# Side-chain replacements in a minibinder for an acyl carrier protein

The target is an acyl carrier protein from Actinomycetes.

Target sequence: MAEQSTRVTDDEVMKVILDHLVVRGVSAERIVRGATWKADLGIDSLDILTLTQELEDTFHVKIGEEDAIDLRTVGDAIDYIVRVSGGGARTEGEGAHNA

Starting binder sequence: SRARKERLERLKLSLKFIYIVMSDPETGPKETERLKNYMIKQYGGVVDSSLLQRLFSLKEKLSNAGEEEHEKYKKQMEEVWLKMAKQILEKINQ

All structures and binding outcomes described here are computed predictions, and none has been measured.

## Step 1: p.Glu31Ser

Q: In which direction does p.Glu31Ser push predicted binding?

A: Downward. Glu31, on the binder's second helix, forms a salt bridge with target Lys38, rests against target Asp44 and Ser45, and hydrogen-bonds to that serine's backbone and side chain. A serine at position 31 is uncharged and probably too short to do this work. The starting sequence remains the best design so far.

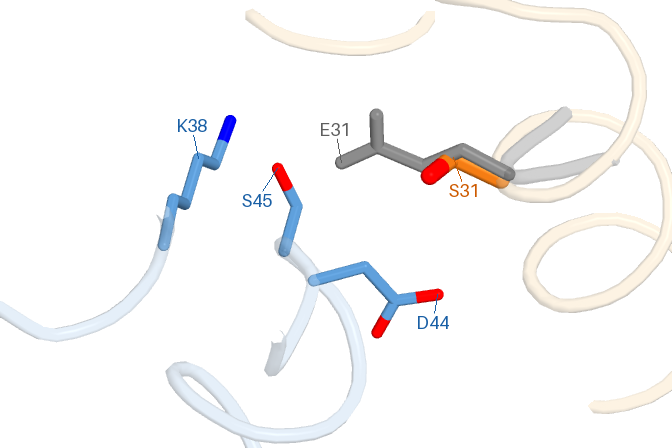
p.Glu31Ser is laid onto the earlier pose, with the old side chain gray, the new one orange, and target Lys38, Asp44 and Ser45 blue. These views use one predicted model apiece and draw its polar contacts as dashes; a bond that most other predictions lack is treated as absent in the text.

## Step 2: p.Phe17Asn

Q: Is p.Phe17Asn harmful or helpful to the modelled complex?

A: Harmful, so it is set aside. Phe17, on the binder's first helix, lies against target Ser45, Ile48 and Leu49. The variant has no reliable predicted placement, but a small polar amide is likely to cover this largely hydrophobic patch poorly.

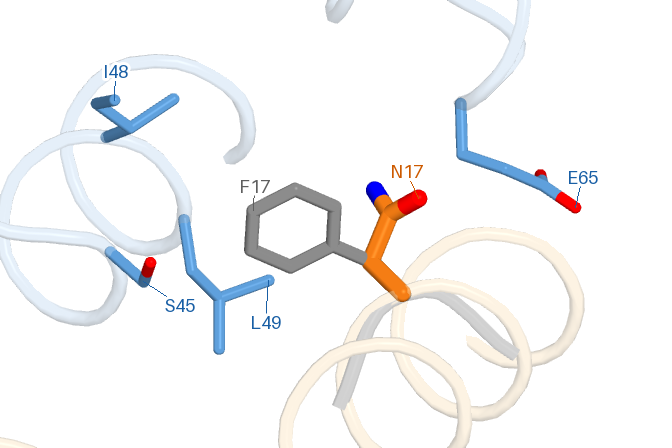
p.Phe17Asn is overlaid on the earlier pose beside target Ser45, Ile48, Leu49 and Glu65.

## Step 3: p.Arg34His

Q: Does p.Arg34His leave predicted binding intact?

A: No, it impairs it and is dropped. Arg34, on the binder's second helix, makes salt bridges with target Asp44 and Asp47 and leans on target Asp44 and Leu46. Histidine is shorter and mostly neutral, so it presumably cannot pair with these acids as arginine does.

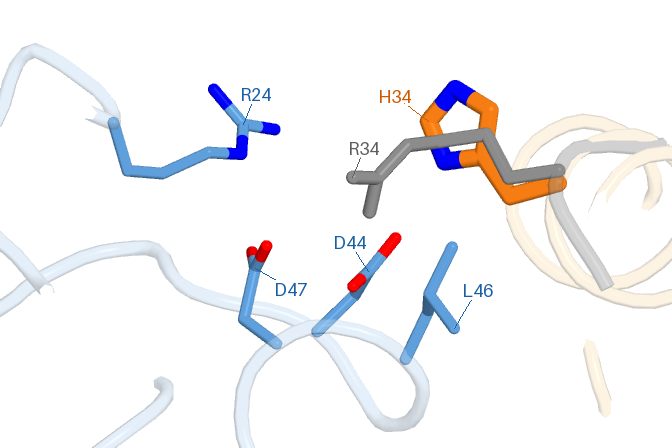
p.Arg34His is placed on the earlier pose near target Asp44, Leu46 and Asp47.

## Step 4: p.Phe17His

Q: How would you characterise the impact of p.Phe17His on the bound state?

A: The bound state is predicted to be destabilised, and the binder keeps Phe17. Histidine preserves a flat ring, yet the model finds no convincing way to seat the variant. Target Ile48 and Leu49 seem to need a greasier partner than this polar ring.

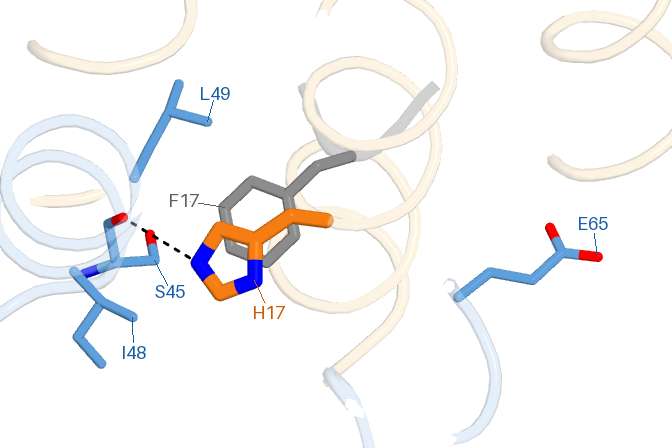
p.Phe17His appears with target Ser45, Ile48, Leu49 and Glu65.

## Step 5: p.Phe17Tyr

Q: Which way does p.Phe17Tyr move computed binding?

A: Downward, so it is not kept. Tyrosine adds only a hydroxyl to the binder ring that covers target Ser45, Ile48 and Leu49, but the arrangement of the complex becomes uncertain. The hydroxyl may crowd the site or be buried without a hydrogen-bond partner.

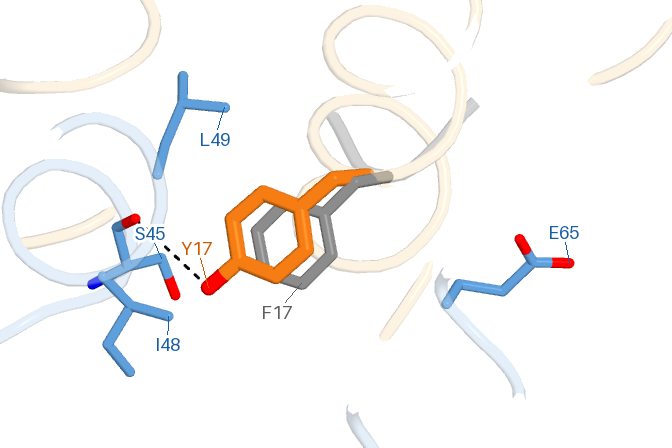
p.Phe17Tyr is shown beside target Ser45, Ile48, Leu49 and Glu65.

## Step 6: p.Arg34Trp

Q: Is p.Arg34Trp expected to harm or help the complex?

A: To harm it, and the binder retains Arg34. Tryptophan could in principle cover target Leu46, but it has no charge to offer target Asp44 and Asp47. No dependable pose emerges, which suggests that bulk cannot stand in for the salt bridges.

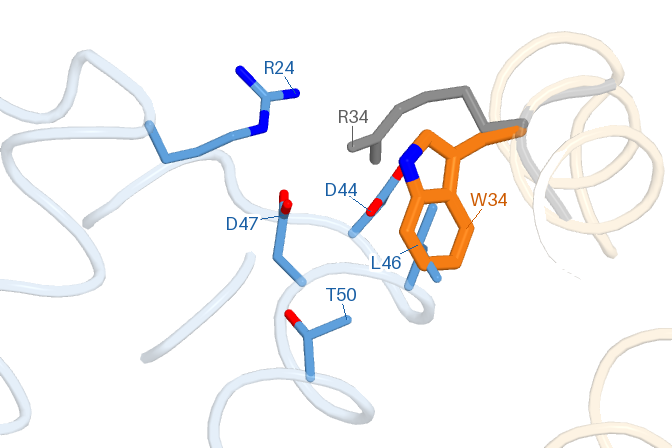
p.Arg34Trp is superimposed on the earlier pose with target Asp44, Leu46, Asp47 and Thr50.

## Step 7: p.Val21Leu

Q: Does modelled binding stay intact with p.Val21Leu?

A: No, it weakens, and the replacement is discarded. Val21, on the binder's first helix, sits against target Ser45. Leucine is also hydrophobic but reaches further, so it may overfill a tight spot. Its own contacts cannot be assigned with confidence.

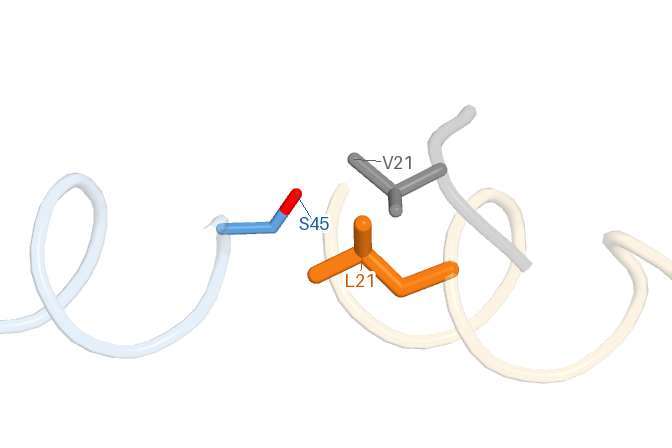
p.Val21Leu is drawn next to target Ser45.

## Step 8: p.Leu13Tyr

Q: What impact does p.Leu13Tyr have on the bound state?

A: The computed bound state is about as stable as before, so the best design so far stands. Leu13, on the binder's first helix, rests on target Gly64, whereas tyrosine only grazes target Lys62 and Glu65. Neither side chain appears to gain much from this loop.

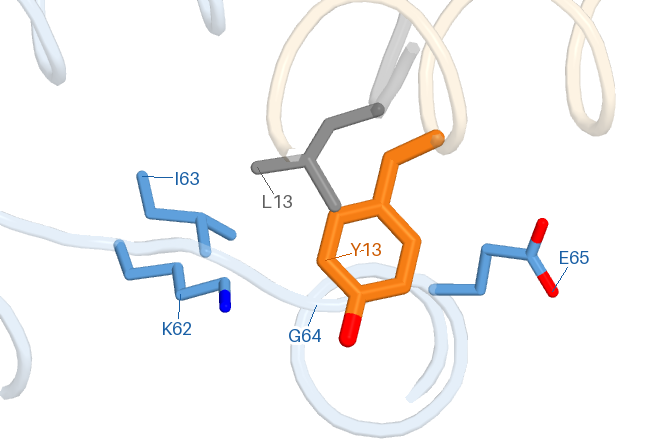
p.Leu13Tyr is seen with target Lys62, Ile63, Gly64 and Glu65.

## Step 9: p.Glu31His

Q: In which direction is p.Glu31His expected to push binding?

A: Downward, and the binder keeps Glu31. Histidine can form hydrogen bonds, but it lacks the negative charge that pairs with target Lys38, and its ring may fit poorly against target Ser45. The variant cannot be placed reliably, so both reasons are inferences.

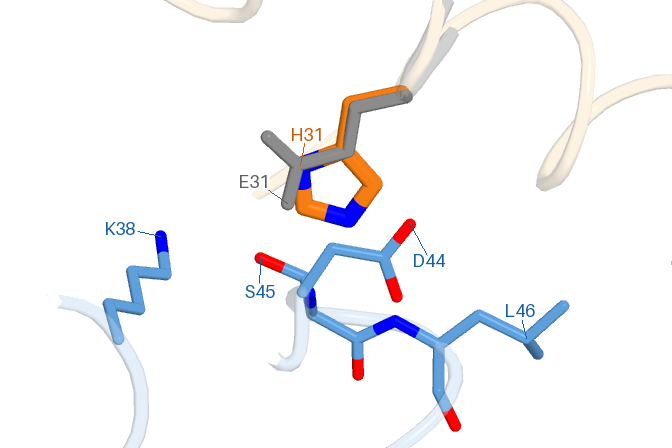
p.Glu31His is laid over the earlier pose near target Lys38, Asp44, Ser45 and Leu46.

## Step 10: p.Arg34Tyr

Q: Is p.Arg34Tyr harmful or helpful to the predicted complex?

A: Harmful, and it is left behind. The binder's salt bridges to target Asp44 and Asp47 give way to an ill-defined interface. Like histidine and tryptophan, tyrosine puts a ring where a long, positively charged side chain seems to be needed.

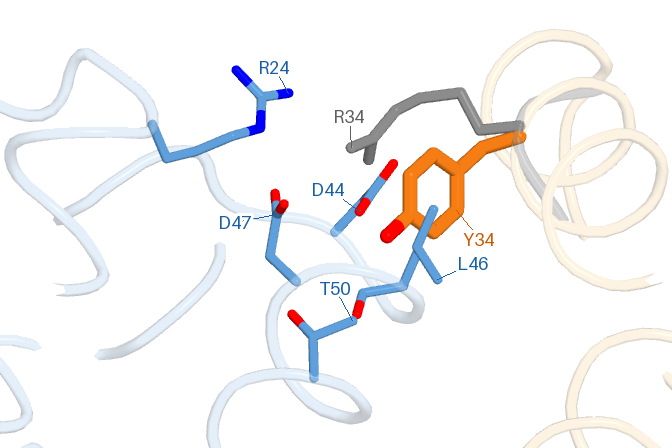
p.Arg34Tyr is set on the earlier pose among target Asp44, Leu46, Asp47 and Thr50.

## Step 11: p.Glu31Gln

Q: Does p.Glu31Gln leave computed binding intact?

A: No, it impairs it and is not adopted. Glutamine nearly matches glutamate in size and can still hydrogen-bond, yet the variant finds no trustworthy pose. This points to the charged carboxylate as what binder position 31 needs opposite target Lys38 and Ser45.

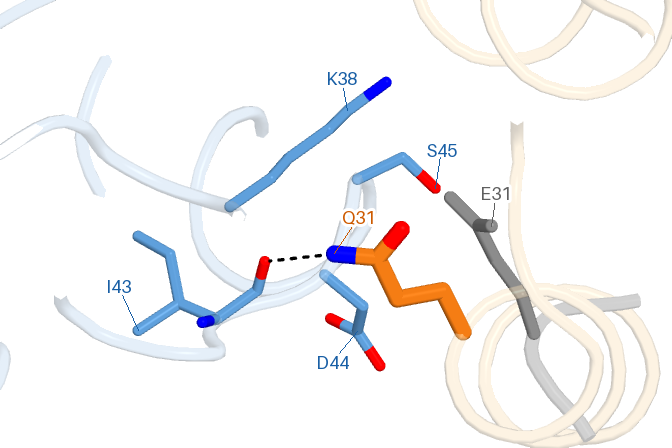
p.Glu31Gln is shown with target Lys38, Ile43, Asp44 and Ser45.

## Step 12: p.Phe17Met

Q: How would you describe the effect of p.Phe17Met on the bound state?

A: Its predicted stability is essentially unaltered, so the binder stays with Phe17. Methionine still covers target Ile48 and Leu49, though no longer Ser45, and binder Leu13 gains contact with target Ile63. Set beside asparagine, histidine and tyrosine, this suggests that being nonpolar matters more here than having a ring.

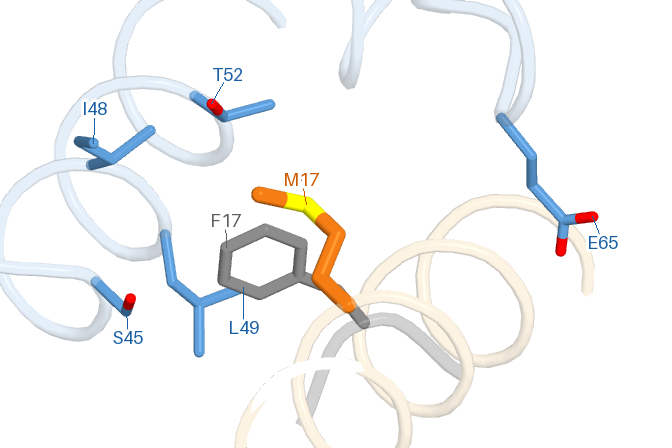
p.Phe17Met appears beside target Ser45, Ile48, Leu49 and Thr52.

## Step 13: p.Tyr38Ala

Q: Which way does p.Tyr38Ala push modelled binding?

A: Downward, so the tyrosine stays. Tyr38, on the binder's second helix, lies across target Leu46 and Leu49 and hydrogen-bonds to target Gln53. Alanine probably reaches none of them. Since ring and hydroxyl go together, their separate contributions are unknown.

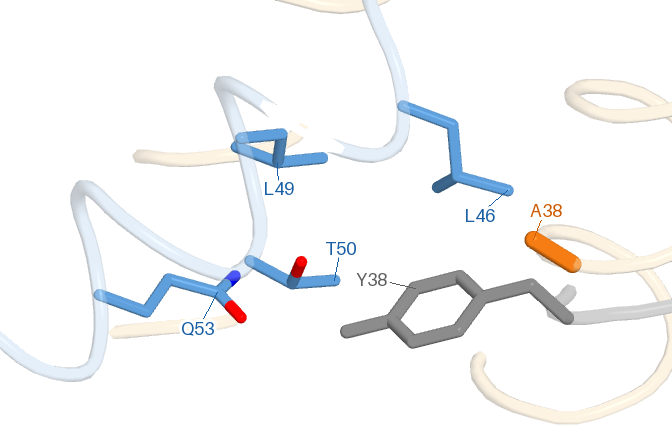
p.Tyr38Ala is drawn with target Leu46, Leu49, Thr50 and Gln53.

## Step 14: p.Glu6Tyr

Q: Does p.Glu6Tyr harm or help the computed complex?

A: Neither; it is roughly neutral and is not carried forward. Glu6, early in the binder's first helix, only brushes target His60, and tyrosine makes no lasting contact. The position seems too peripheral for this exchange to matter.

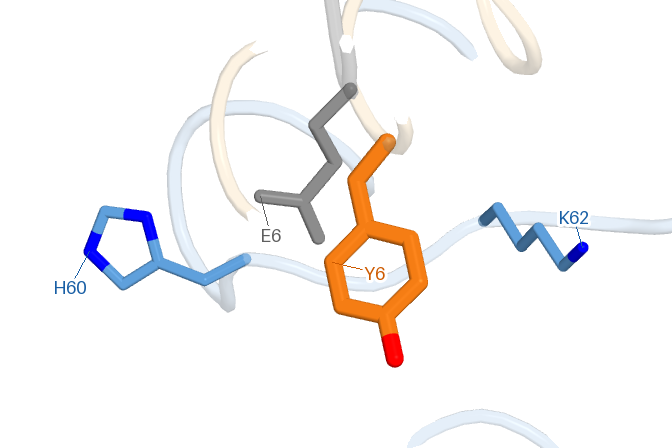
p.Glu6Tyr is pictured with target His60 and Lys62.

## Step 15: p.Ala85Arg

Q: Is predicted binding left intact by p.Ala85Arg?

A: Yes, and it improves greatly, making this the best design so far. Position 85 is on the binder's fourth helix, where neither alanine nor arginine touches the target consistently at this stage. Elsewhere, binder Arg10 shifts its packing from target Glu56 to Gln53. These contacts do not explain so large a gain, though added positive charge may help attract the acidic target.

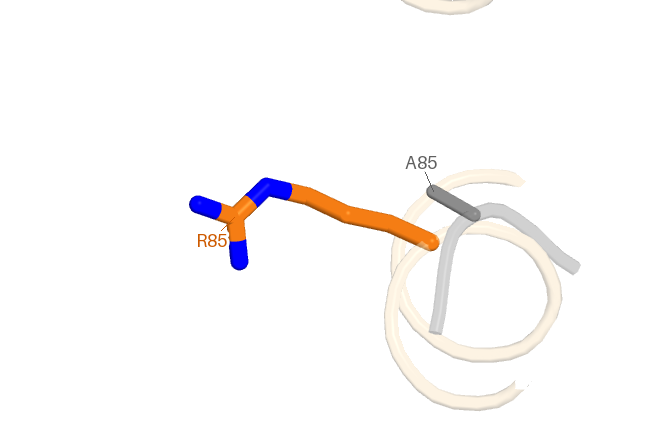
p.Ala85Arg is shown with the old binder laid onto the new pose and no target residue near enough to draw.

## Step 16: p.Leu13Arg

Q: How would you characterise the impact of p.Leu13Arg on the bound state?

A: The bound state is predicted to be stabilised, and Arg13 joins Arg85 in the best design so far. In the Arg85 binder, Leu13 only skims target Lys62 and Glu65. Arginine settles against both and forms a salt bridge with target Glu56. That pairing, which neither leucine nor the earlier tyrosine can supply, plausibly accounts for the gain.

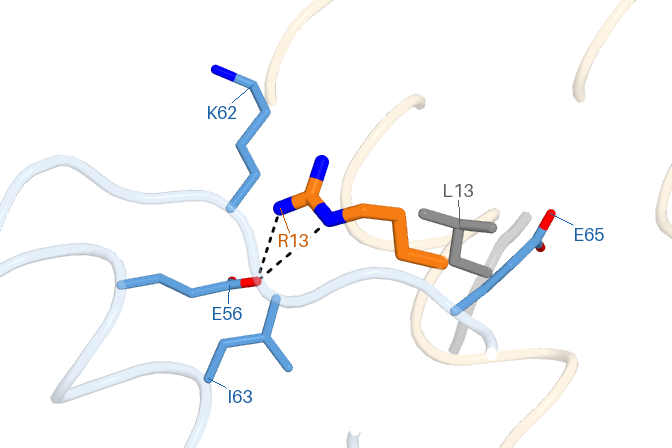
p.Leu13Arg is seen among target Glu56, Lys62, Ile63 and Glu65.

## Step 17: p.Arg10Asn

Q: In which direction does p.Arg10Asn move predicted binding?

A: Downward, so the arginine is retained. In the best design so far, Arg10 on the first helix lies along target Gln53 and forms salt bridges with target Glu56 and Asp57. Asparagine holds no persistent contact, presumably because it lacks both the reach and the charge.

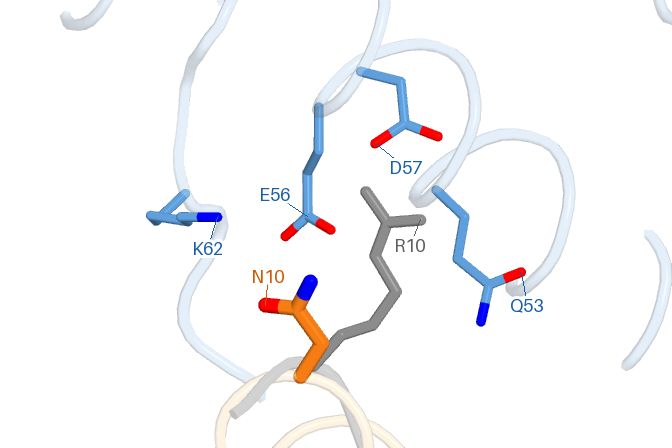
p.Arg10Asn appears with target Gln53, Glu56, Asp57 and Lys62.

## Step 18: p.Val21Asn

Q: Is p.Val21Asn harmful or helpful to the modelled complex?

A: Helpful, and it is carried forward with binder Arg13 and Arg85. Asparagine keeps valine's contact with target Ser45 and adds a hydrogen bond to target Lys38. Leucine, tried on the starting binder, is of broadly similar shape but cannot make that bond, so the polar amide is the likely advantage.

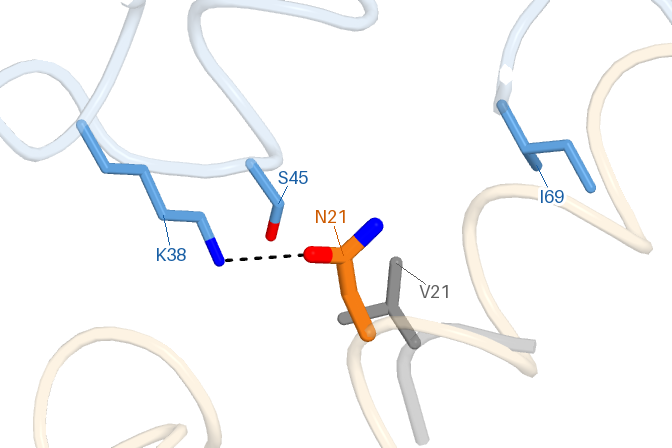
p.Val21Asn is drawn beside target Lys38, Ser45 and Ile69.

## Step 19: p.Arg34Tyr

Q: Does p.Arg34Tyr leave predicted binding intact in a binder carrying Arg13, Asn21 and Arg85?

A: No, it impairs it, and the binder keeps Arg34. This time the variant can be placed: tyrosine makes only glancing contact with target Asp44 and Leu46, and the salt bridges to target Asp44 and Asp47 are gone. Binder Arg13 is no longer close to the like charge of target Lys62, but any relief apparently falls short of the loss.

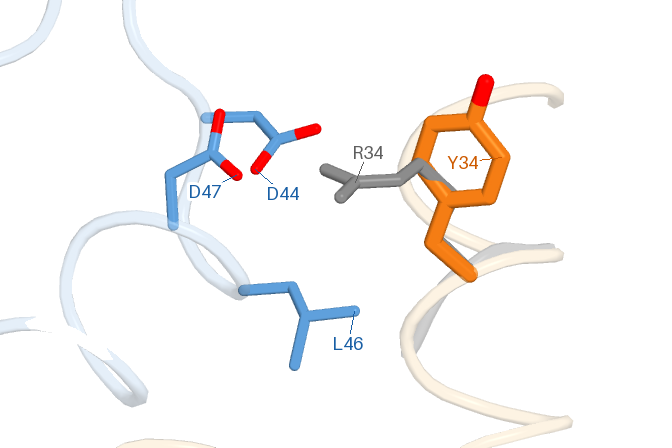
p.Arg34Tyr is shown next to target Asp44, Leu46 and Asp47.

## The overall best design: p.Leu13Arg + p.Val21Asn + p.Ala85Arg

This design is predicted to bind far better than the starting one, and its interface is modelled with confidence.

Final binder sequence: SRARKERLERLKRSLKFIYINMSDPETGPKETERLKNYMIKQYGGVVDSSLLQRLFSLKEKLSNAGEEEHEKYKKQMEEVWLKMRKQILEKINQ

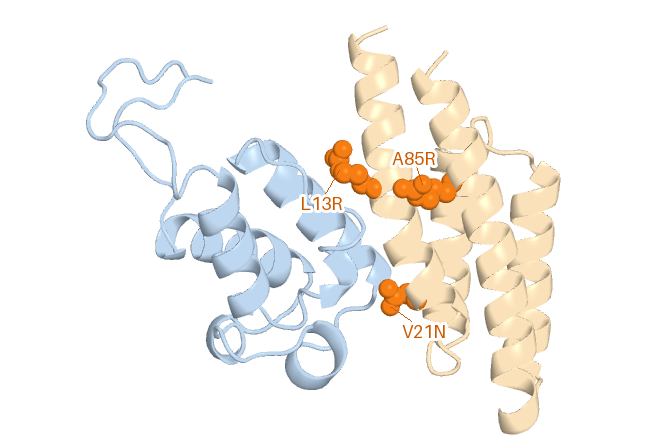
The whole final complex has the target in pale blue, the binder in pale orange and the side chains that differ from the start as orange spheres.

## What this target wants from a binder

The predictions favor a hydrophobic centre covering target Leu46, Ile48 and Leu49, supplied by binder Phe17, Ile18, Leu35 and Tyr38. Position 17 suits a sizeable nonpolar side chain, either phenylalanine or methionine, and Tyr38 adds a hydrogen bond to target Gln53. Binder Ile20 extends the nonpolar contact to target Ile69.

Around that centre, they favor long, positive side chains facing the target's acids. Binder Arg10 pairs with target Glu56 and Asp57, Arg13 with target Glu56, Lys16 with target Glu66, and Arg34 with target Asp44 and Asp47. In the final complex binder Arg85 also bridges to target Glu65, a contact that is not steady when the replacement is first made. Target Lys38 and Ser45 call for different chemistry: a glutamate at binder position 31 and a compact hydrogen-bonding residue, asparagine, at 21.

The predictions argue against polar groups at binder position 17, leucine at 21, rings in place of Arg34, trimming Tyr38 to alanine, and giving up the charge of Arg10 or Glu31.